A leucine lies exposed among acidic side chains on the helical face of the target, an Hpt domain-containing protein from Myxococcia. A nanobody was designed against this face, where small hydrophobic patches sit beside negative charge. All structures here were modelled, so every effect on binding is a prediction rather than a measurement.

Target sequence: MSERKPPIRSTQEDVPDLVQAIDRFVIGLAERIDAIQDAELQASLAELGRLAGALAGDADRLGYPGLALVARNAVSASTDGKRDAVQDAVVELTEIAQRVRQGHRGAA

Starting nanobody, numbered sequentially along its chain: QVQLVESGGALVQPGGSLRLSCAASGFTFPILAARWYRQAPGKEREWVAGMYVPRGKTSYEDSVKGRFTISRDDARNTVYLQMNSLKPEDTAVYYCNVNGTKRYWGQGTQVTVSS

At the outset, the binder's Y52 in CDR2 lay against that leucine, target L41, and hydrogen-bonded to target E40. The binder's R35, R55, K57 and R103 formed salt bridges with target E40, D34, D38 and D84, respectively, while its L32 covered target V91 and E95. This design was the first lead, and each mutant was built on, and compared with, the current lead.

Probably, P30L+R55Y left the binder holding the target less tightly. In CDR2, R55 had formed a salt bridge with target D34, though it also sat near the like charge of target R101. The tyrosine rested against target A30, I33 and T94 instead, while the CDR1 replacement gave up only a faint contact. The new hydrophobic contacts may not have repaid the lost charge pair.

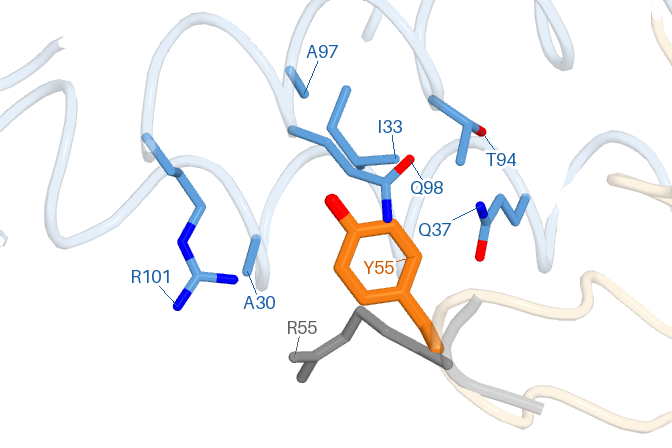
R55Y near target A30, I33, T94 and R101, with the old side chain in gray, the new one in orange and target residues in blue. In every panel, a dashed line is a polar contact in that particular model; some don't hold up in repeat predictions, and the text doesn't count them.

The binder was next altered by F29S+N99Q, and its predicted grip tightened. In CDR1, F29 had only grazed target S2, and serine made no lasting contact. In CDR3, the longer Q99 kept the asparagine's hydrogen bond to target D88 and its contact with target V91. Elsewhere, the binder's Y37 gained a hydrogen bond to target Q87 and its R55 reached target Q37 and D38, although its R35 lost the bridge to target E40. The benefit may have come from this resettling, and the pair became the current lead.

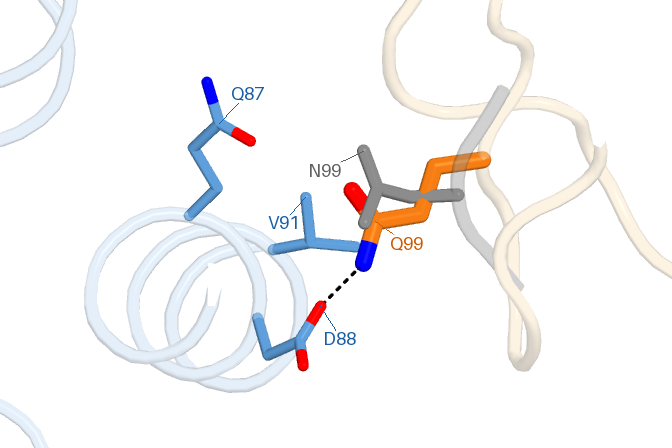
N99Q beside target Q87, D88 and V91.

Introducing Y52Q+T101I sharply lowered predicted binding. The binder's Q52 still hydrogen-bonded to target E40 and touched target Q37 and L41, but it no longer reached target V90. Position 101 in CDR3 had no steady partner before or after. This hinted that a hydrogen bond could not stand in for the ring's broad surface, though the isoleucine may have contributed.

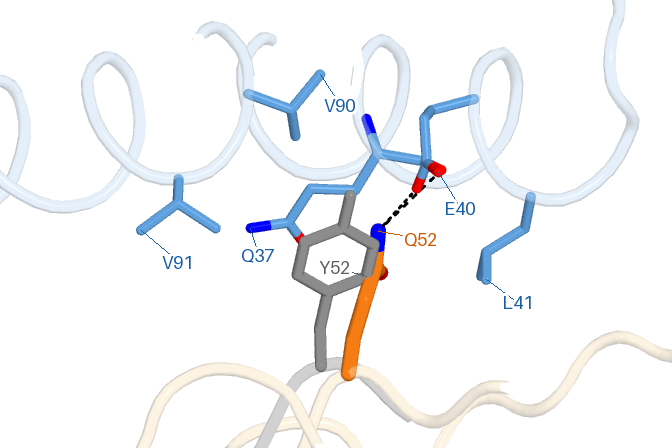
Y52Q among target Q37, E40, L41, V90 and V91.

In the Q99Y+T101Q mutant, modelled recognition of the target was far poorer than in the current lead. The binder's Y99 lay against target V91 and E95 but lacked the hydrogen bond to target D88. Its Q101 found the backbone of target E3 and R4, yet the recently gained polar contacts of binder Y37 and R55 disappeared. Bonds to a probably mobile terminal loop seemed a poor exchange for bonds to the helices.

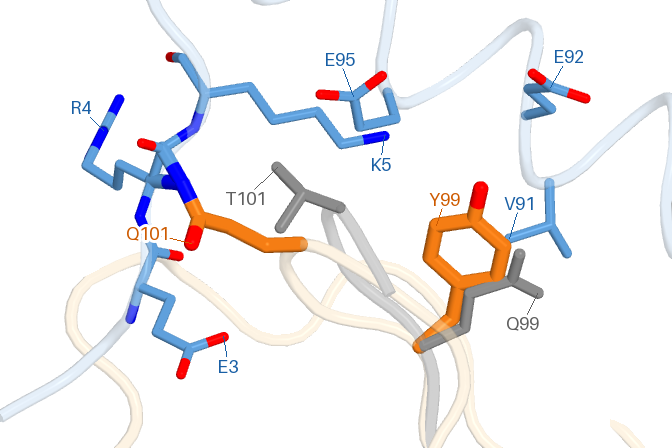
Q99Y+T101Q near target E3, R4, V91 and E95, with the old binder laid onto the new pose.

For this binder, A33S+Y52F was predicted to hinder binding severely. Phenylalanine kept the ring contacts with target Q37, L41 and V90 but had no hydroxyl to offer target E40. S33 in CDR1 made only glancing contacts, and binder Y37 lost its bond to target Q87. Taken with the glutamine mutant, this suggested that position 52 needed both ring and hydroxyl, although neither replacement was tested alone.

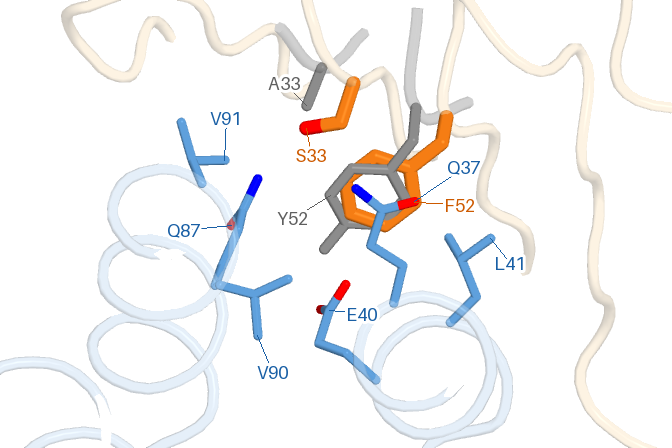
A33S+Y52F with target Q37, E40, L41, Q87, V90 and V91.

All told, the L32I+P54R mutant was expected to bind more strongly. In CDR1, the branched I32 kept the leucine's contacts with target V91 and E95 and added target T94. In CDR2, P54 had hardly met the target, whereas arginine formed a salt bridge with target D34. Closer packing and an extra charge pair could each have helped, and both were carried into the current lead.

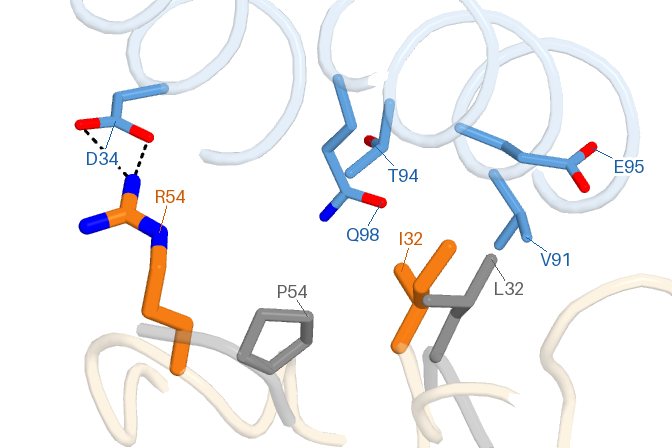
L32I+P54R facing target D34, V91, T94, E95 and Q98.

R35K+Y104S probably left the binder much less firmly attached. Like the arginine, K35 in CDR1 lay against target Q87. It also formed a salt bridge with target D88, while the binder's Q99 lost its bond to that same aspartate. Y104 in CDR3 had merely brushed target E3, so any cost of removing it was not evident from its contacts.

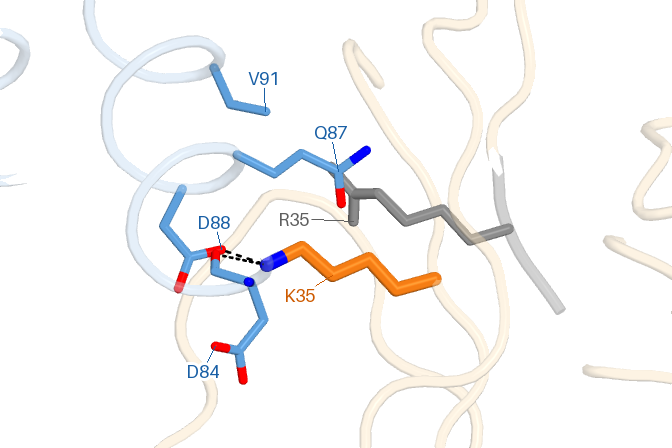
R35K near target D84, Q87, D88 and V91.

When the binder was altered by Y52G alone, its modelled grip loosened greatly. With no side chain, position 52 lost the hydrogen bond to target E40 and nearly all its packing. The pose shifted, and binder I32 came away from target V91 and E95. This single replacement indicated that the tyrosine helped to seat the whole nanobody.

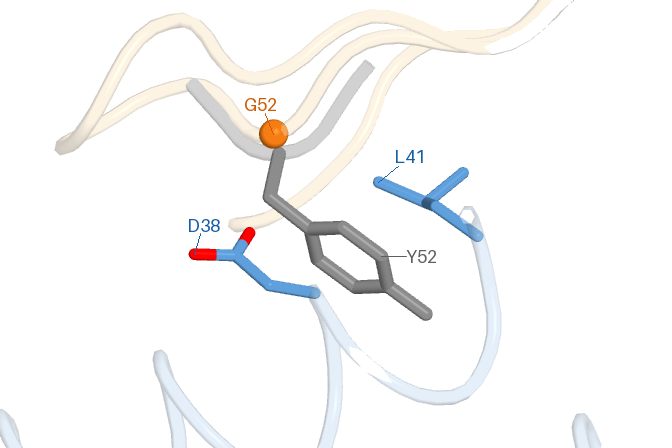
Y52G near target D38 and L41, with the old binder laid onto the new pose.

Introducing Y52K+K57R lowered expected binding steeply. No reliable pose emerged, so the new contacts could not be read. K57 in CDR2 had only skimmed target D38 and L41, making the loss of the tyrosine the likelier cause. Even on an acidic face, a positive side chain was apparently no substitute for that ring.

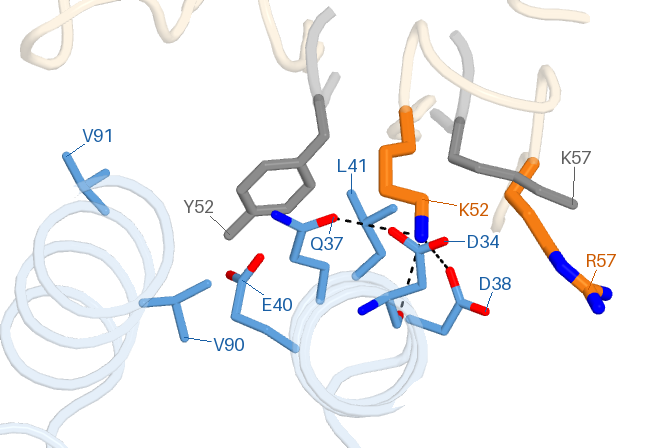
Y52K+K57R with target D34, Q37, D38, E40, L41, V90 and V91.

In the T101S mutant, predicted recognition was about equal to that of the current lead. The binder's threonine had grazed target E3, and the serine grazed target E95. Removing a methyl group at this lightly engaged position seemed to matter little, and threonine was retained.

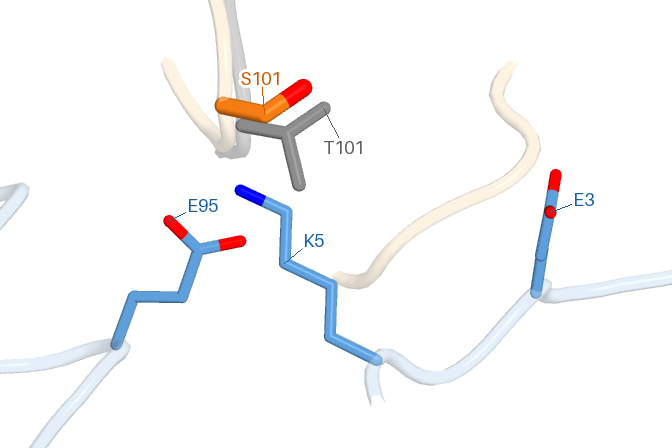
T101S near target E3, K5 and E95.

On its own, R35K hindered binding in the model. Lysine again bridged to target D88, but the packing of position 35 against target Q87 was lost. So were the hydrogen bonds from binder Y37 to target Q87 and from binder S59 to the backbone of target L41. A new salt bridge evidently did not guarantee a net gain when other contacts gave way.

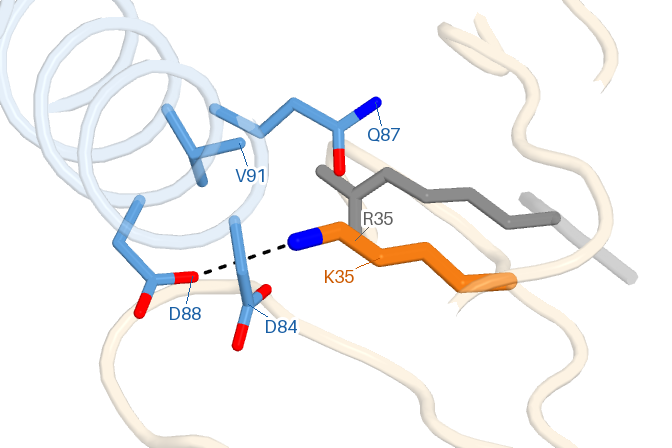
R35K alone, beside target D84, Q87, D88 and V91.

Overall, the R35T mutant was predicted to bind more weakly. Threonine hydrogen-bonded to target Q87, but no longer lay against it as the arginine had. A short polar group apparently could not replace the long side chain and its flat guanidinium tip.

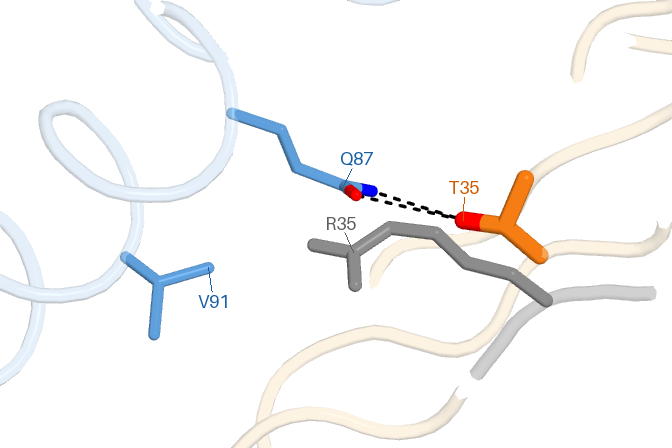
R35T next to target Q87 and V91.

Most likely, R35A left the binder holding the target less tightly. Alanine made no sustained contact with the target, and no other contact changed. This was the cleanest sign that the arginine's reach to target Q87 was useful in itself.

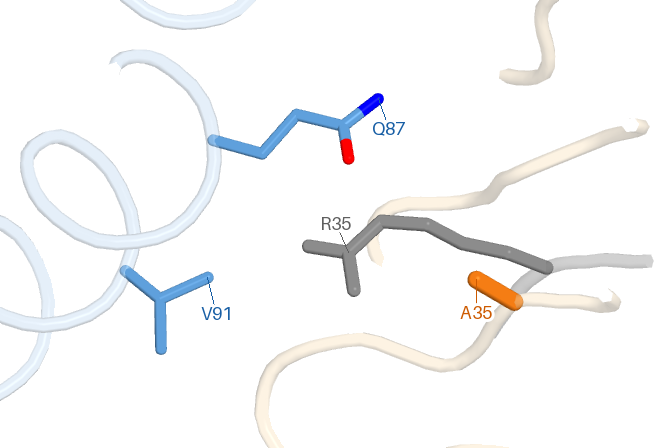
R35A opposite target Q87 and V91.

With T28P+R35L, the binder's computed grip was loosened. In CDR1, T28 had rested on target E3, whereas proline only brushed the target's N-terminal residues. L35 scarcely reached target Q87. The two effects could not be separated, but hydrophobic bulk at position 35 showed no sign of matching arginine.

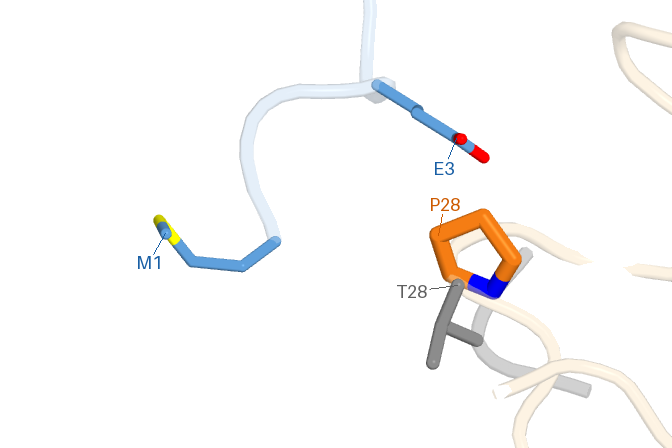
T28P beside target M1 and E3.

Introducing R54E+S59I reduced predicted binding by a wide margin. Reversing the charge at binder position 54 traded the salt bridge with target D34 for a hydrogen bond to target Q98. I59 in CDR2 touched target D38, L41 and Q42 but could not make the serine's hydrogen bond to the L41 backbone. Adding negative charge against an acidic surface was a plausible cause, though the isoleucine was not ruled out.

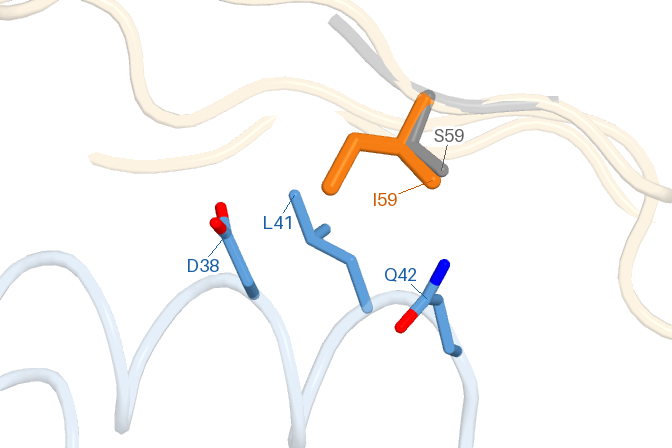
S59I against target D38, L41 and Q42, with the old binder laid onto the new pose.

In the I32F+R54I mutant, modelled recognition was poorer than in the current lead. The binder's F32 kept the contacts with target V91, T94 and E95 and extended to target Q98. Its I54 lost the salt bridge with target D34 and gained almost nothing in return, again suggesting a role for the positive charge.

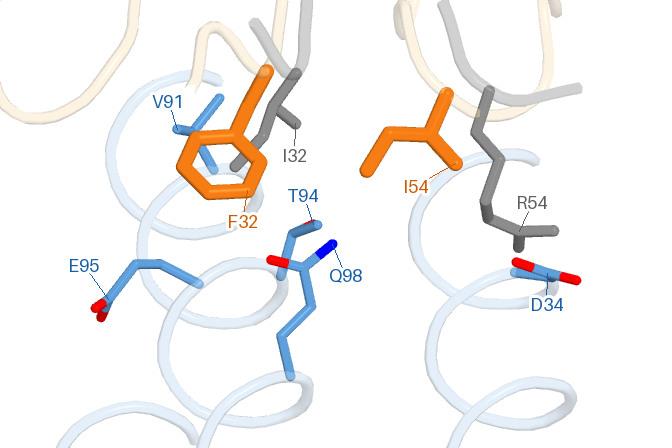
I32F+R54I with target D34, V91, T94, E95 and Q98.

For this binder, I32F+R103N was roughly neutral for predicted binding, and was not kept. F32 made the same contacts as in the previous mutant. In CDR3, R103 had bridged to target D84 and D88 and hydrogen-bonded to target Q87, whereas asparagine kept only a hydrogen bond to target D88. Either that network mattered less than it appeared to, or the phenylalanine offset its loss. Both readings pointed toward R54I as the previous mutant's liability.

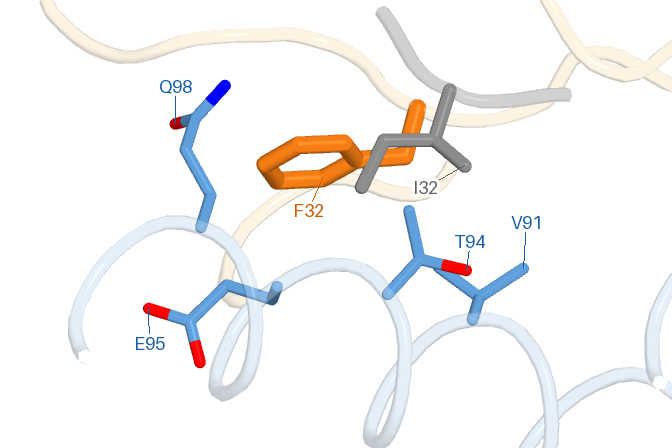
I32F against target V91, T94, E95 and Q98.

On balance, the R55K mutant was expected to bind about as well as the current lead. Lysine preserved the salt bridge with target D34, and binder K57 took over the bridge to target D38. Either positive side chain seemed adequate here, and arginine stayed.

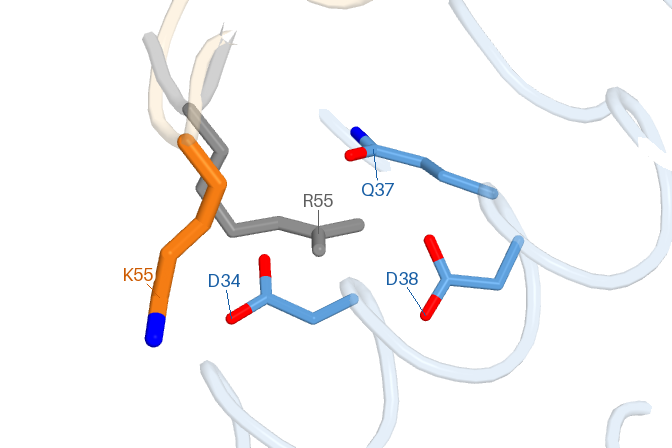
R55K near target D34, Q37 and D38.

Probably, G100L left the binder holding the target more tightly. The new CDR3 leucine only lightly touched target V91 and E95, while neighbouring binder T101 settled against target E95 and binder S59 lost its backbone hydrogen bond. These contacts did not clearly explain the gain, though replacing glycine may have steadied the loop. The replacement was kept.

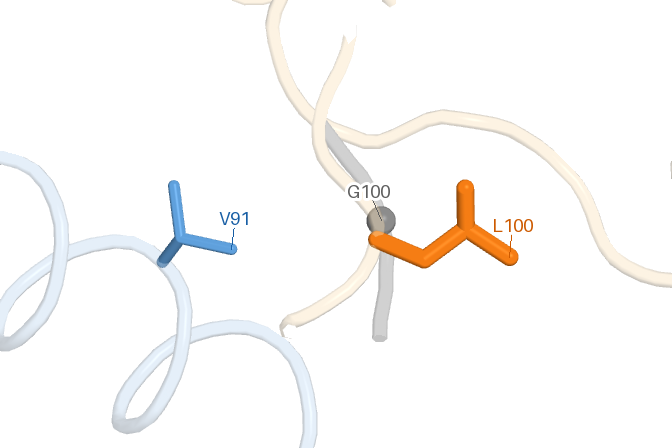
G100L beside target V91.

The best design thus carried F29S+L32I+P54R+N99Q+G100L. It had a confidently modelled interface and was predicted to bind far better than the starting nanobody.

Final sequence: QVQLVESGGALVQPGGSLRLSCAASGFTSPIIAARWYRQAPGKEREWVAGMYVRRGKTSYEDSVKGRFTISRDDARNTVYLQMNSLKPEDTAVYYCNVQLTKRYWGQGTQVTVSS

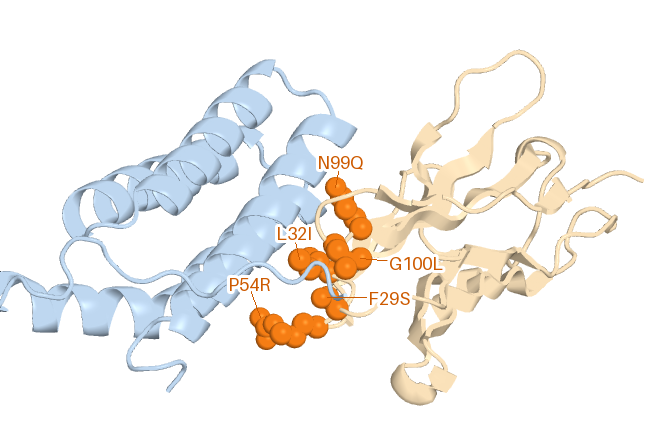
The whole final complex, with the target in pale blue, the binder in pale orange and side chains that differ from the start as orange spheres.

For this target, the predictions favored above all a tyrosine at binder position 52, with its ring against target Q37, L41 and V90 and its hydroxyl on target E40. They favored positive side chains facing target D34, with arginine at binder position 54 and either arginine or lysine at 55. At binder position 35, arginine against target Q87 outperformed every alternative tried.

The best models also placed a hydrophobic side chain at binder position 32 over target V91, T94 and E95, a glutamine at 99 bonded to target D88, and leucine in place of glycine at 100. Binder Y37 and R103 engaged target D84 and Q87, although R103 could be given up alongside I32F, and position 101 accepted threonine or serine. The predictions argued against replacing the binder's Y52 or R35, removing positive charge opposite target D34, or trading established polar bonds on the helices for new contacts elsewhere.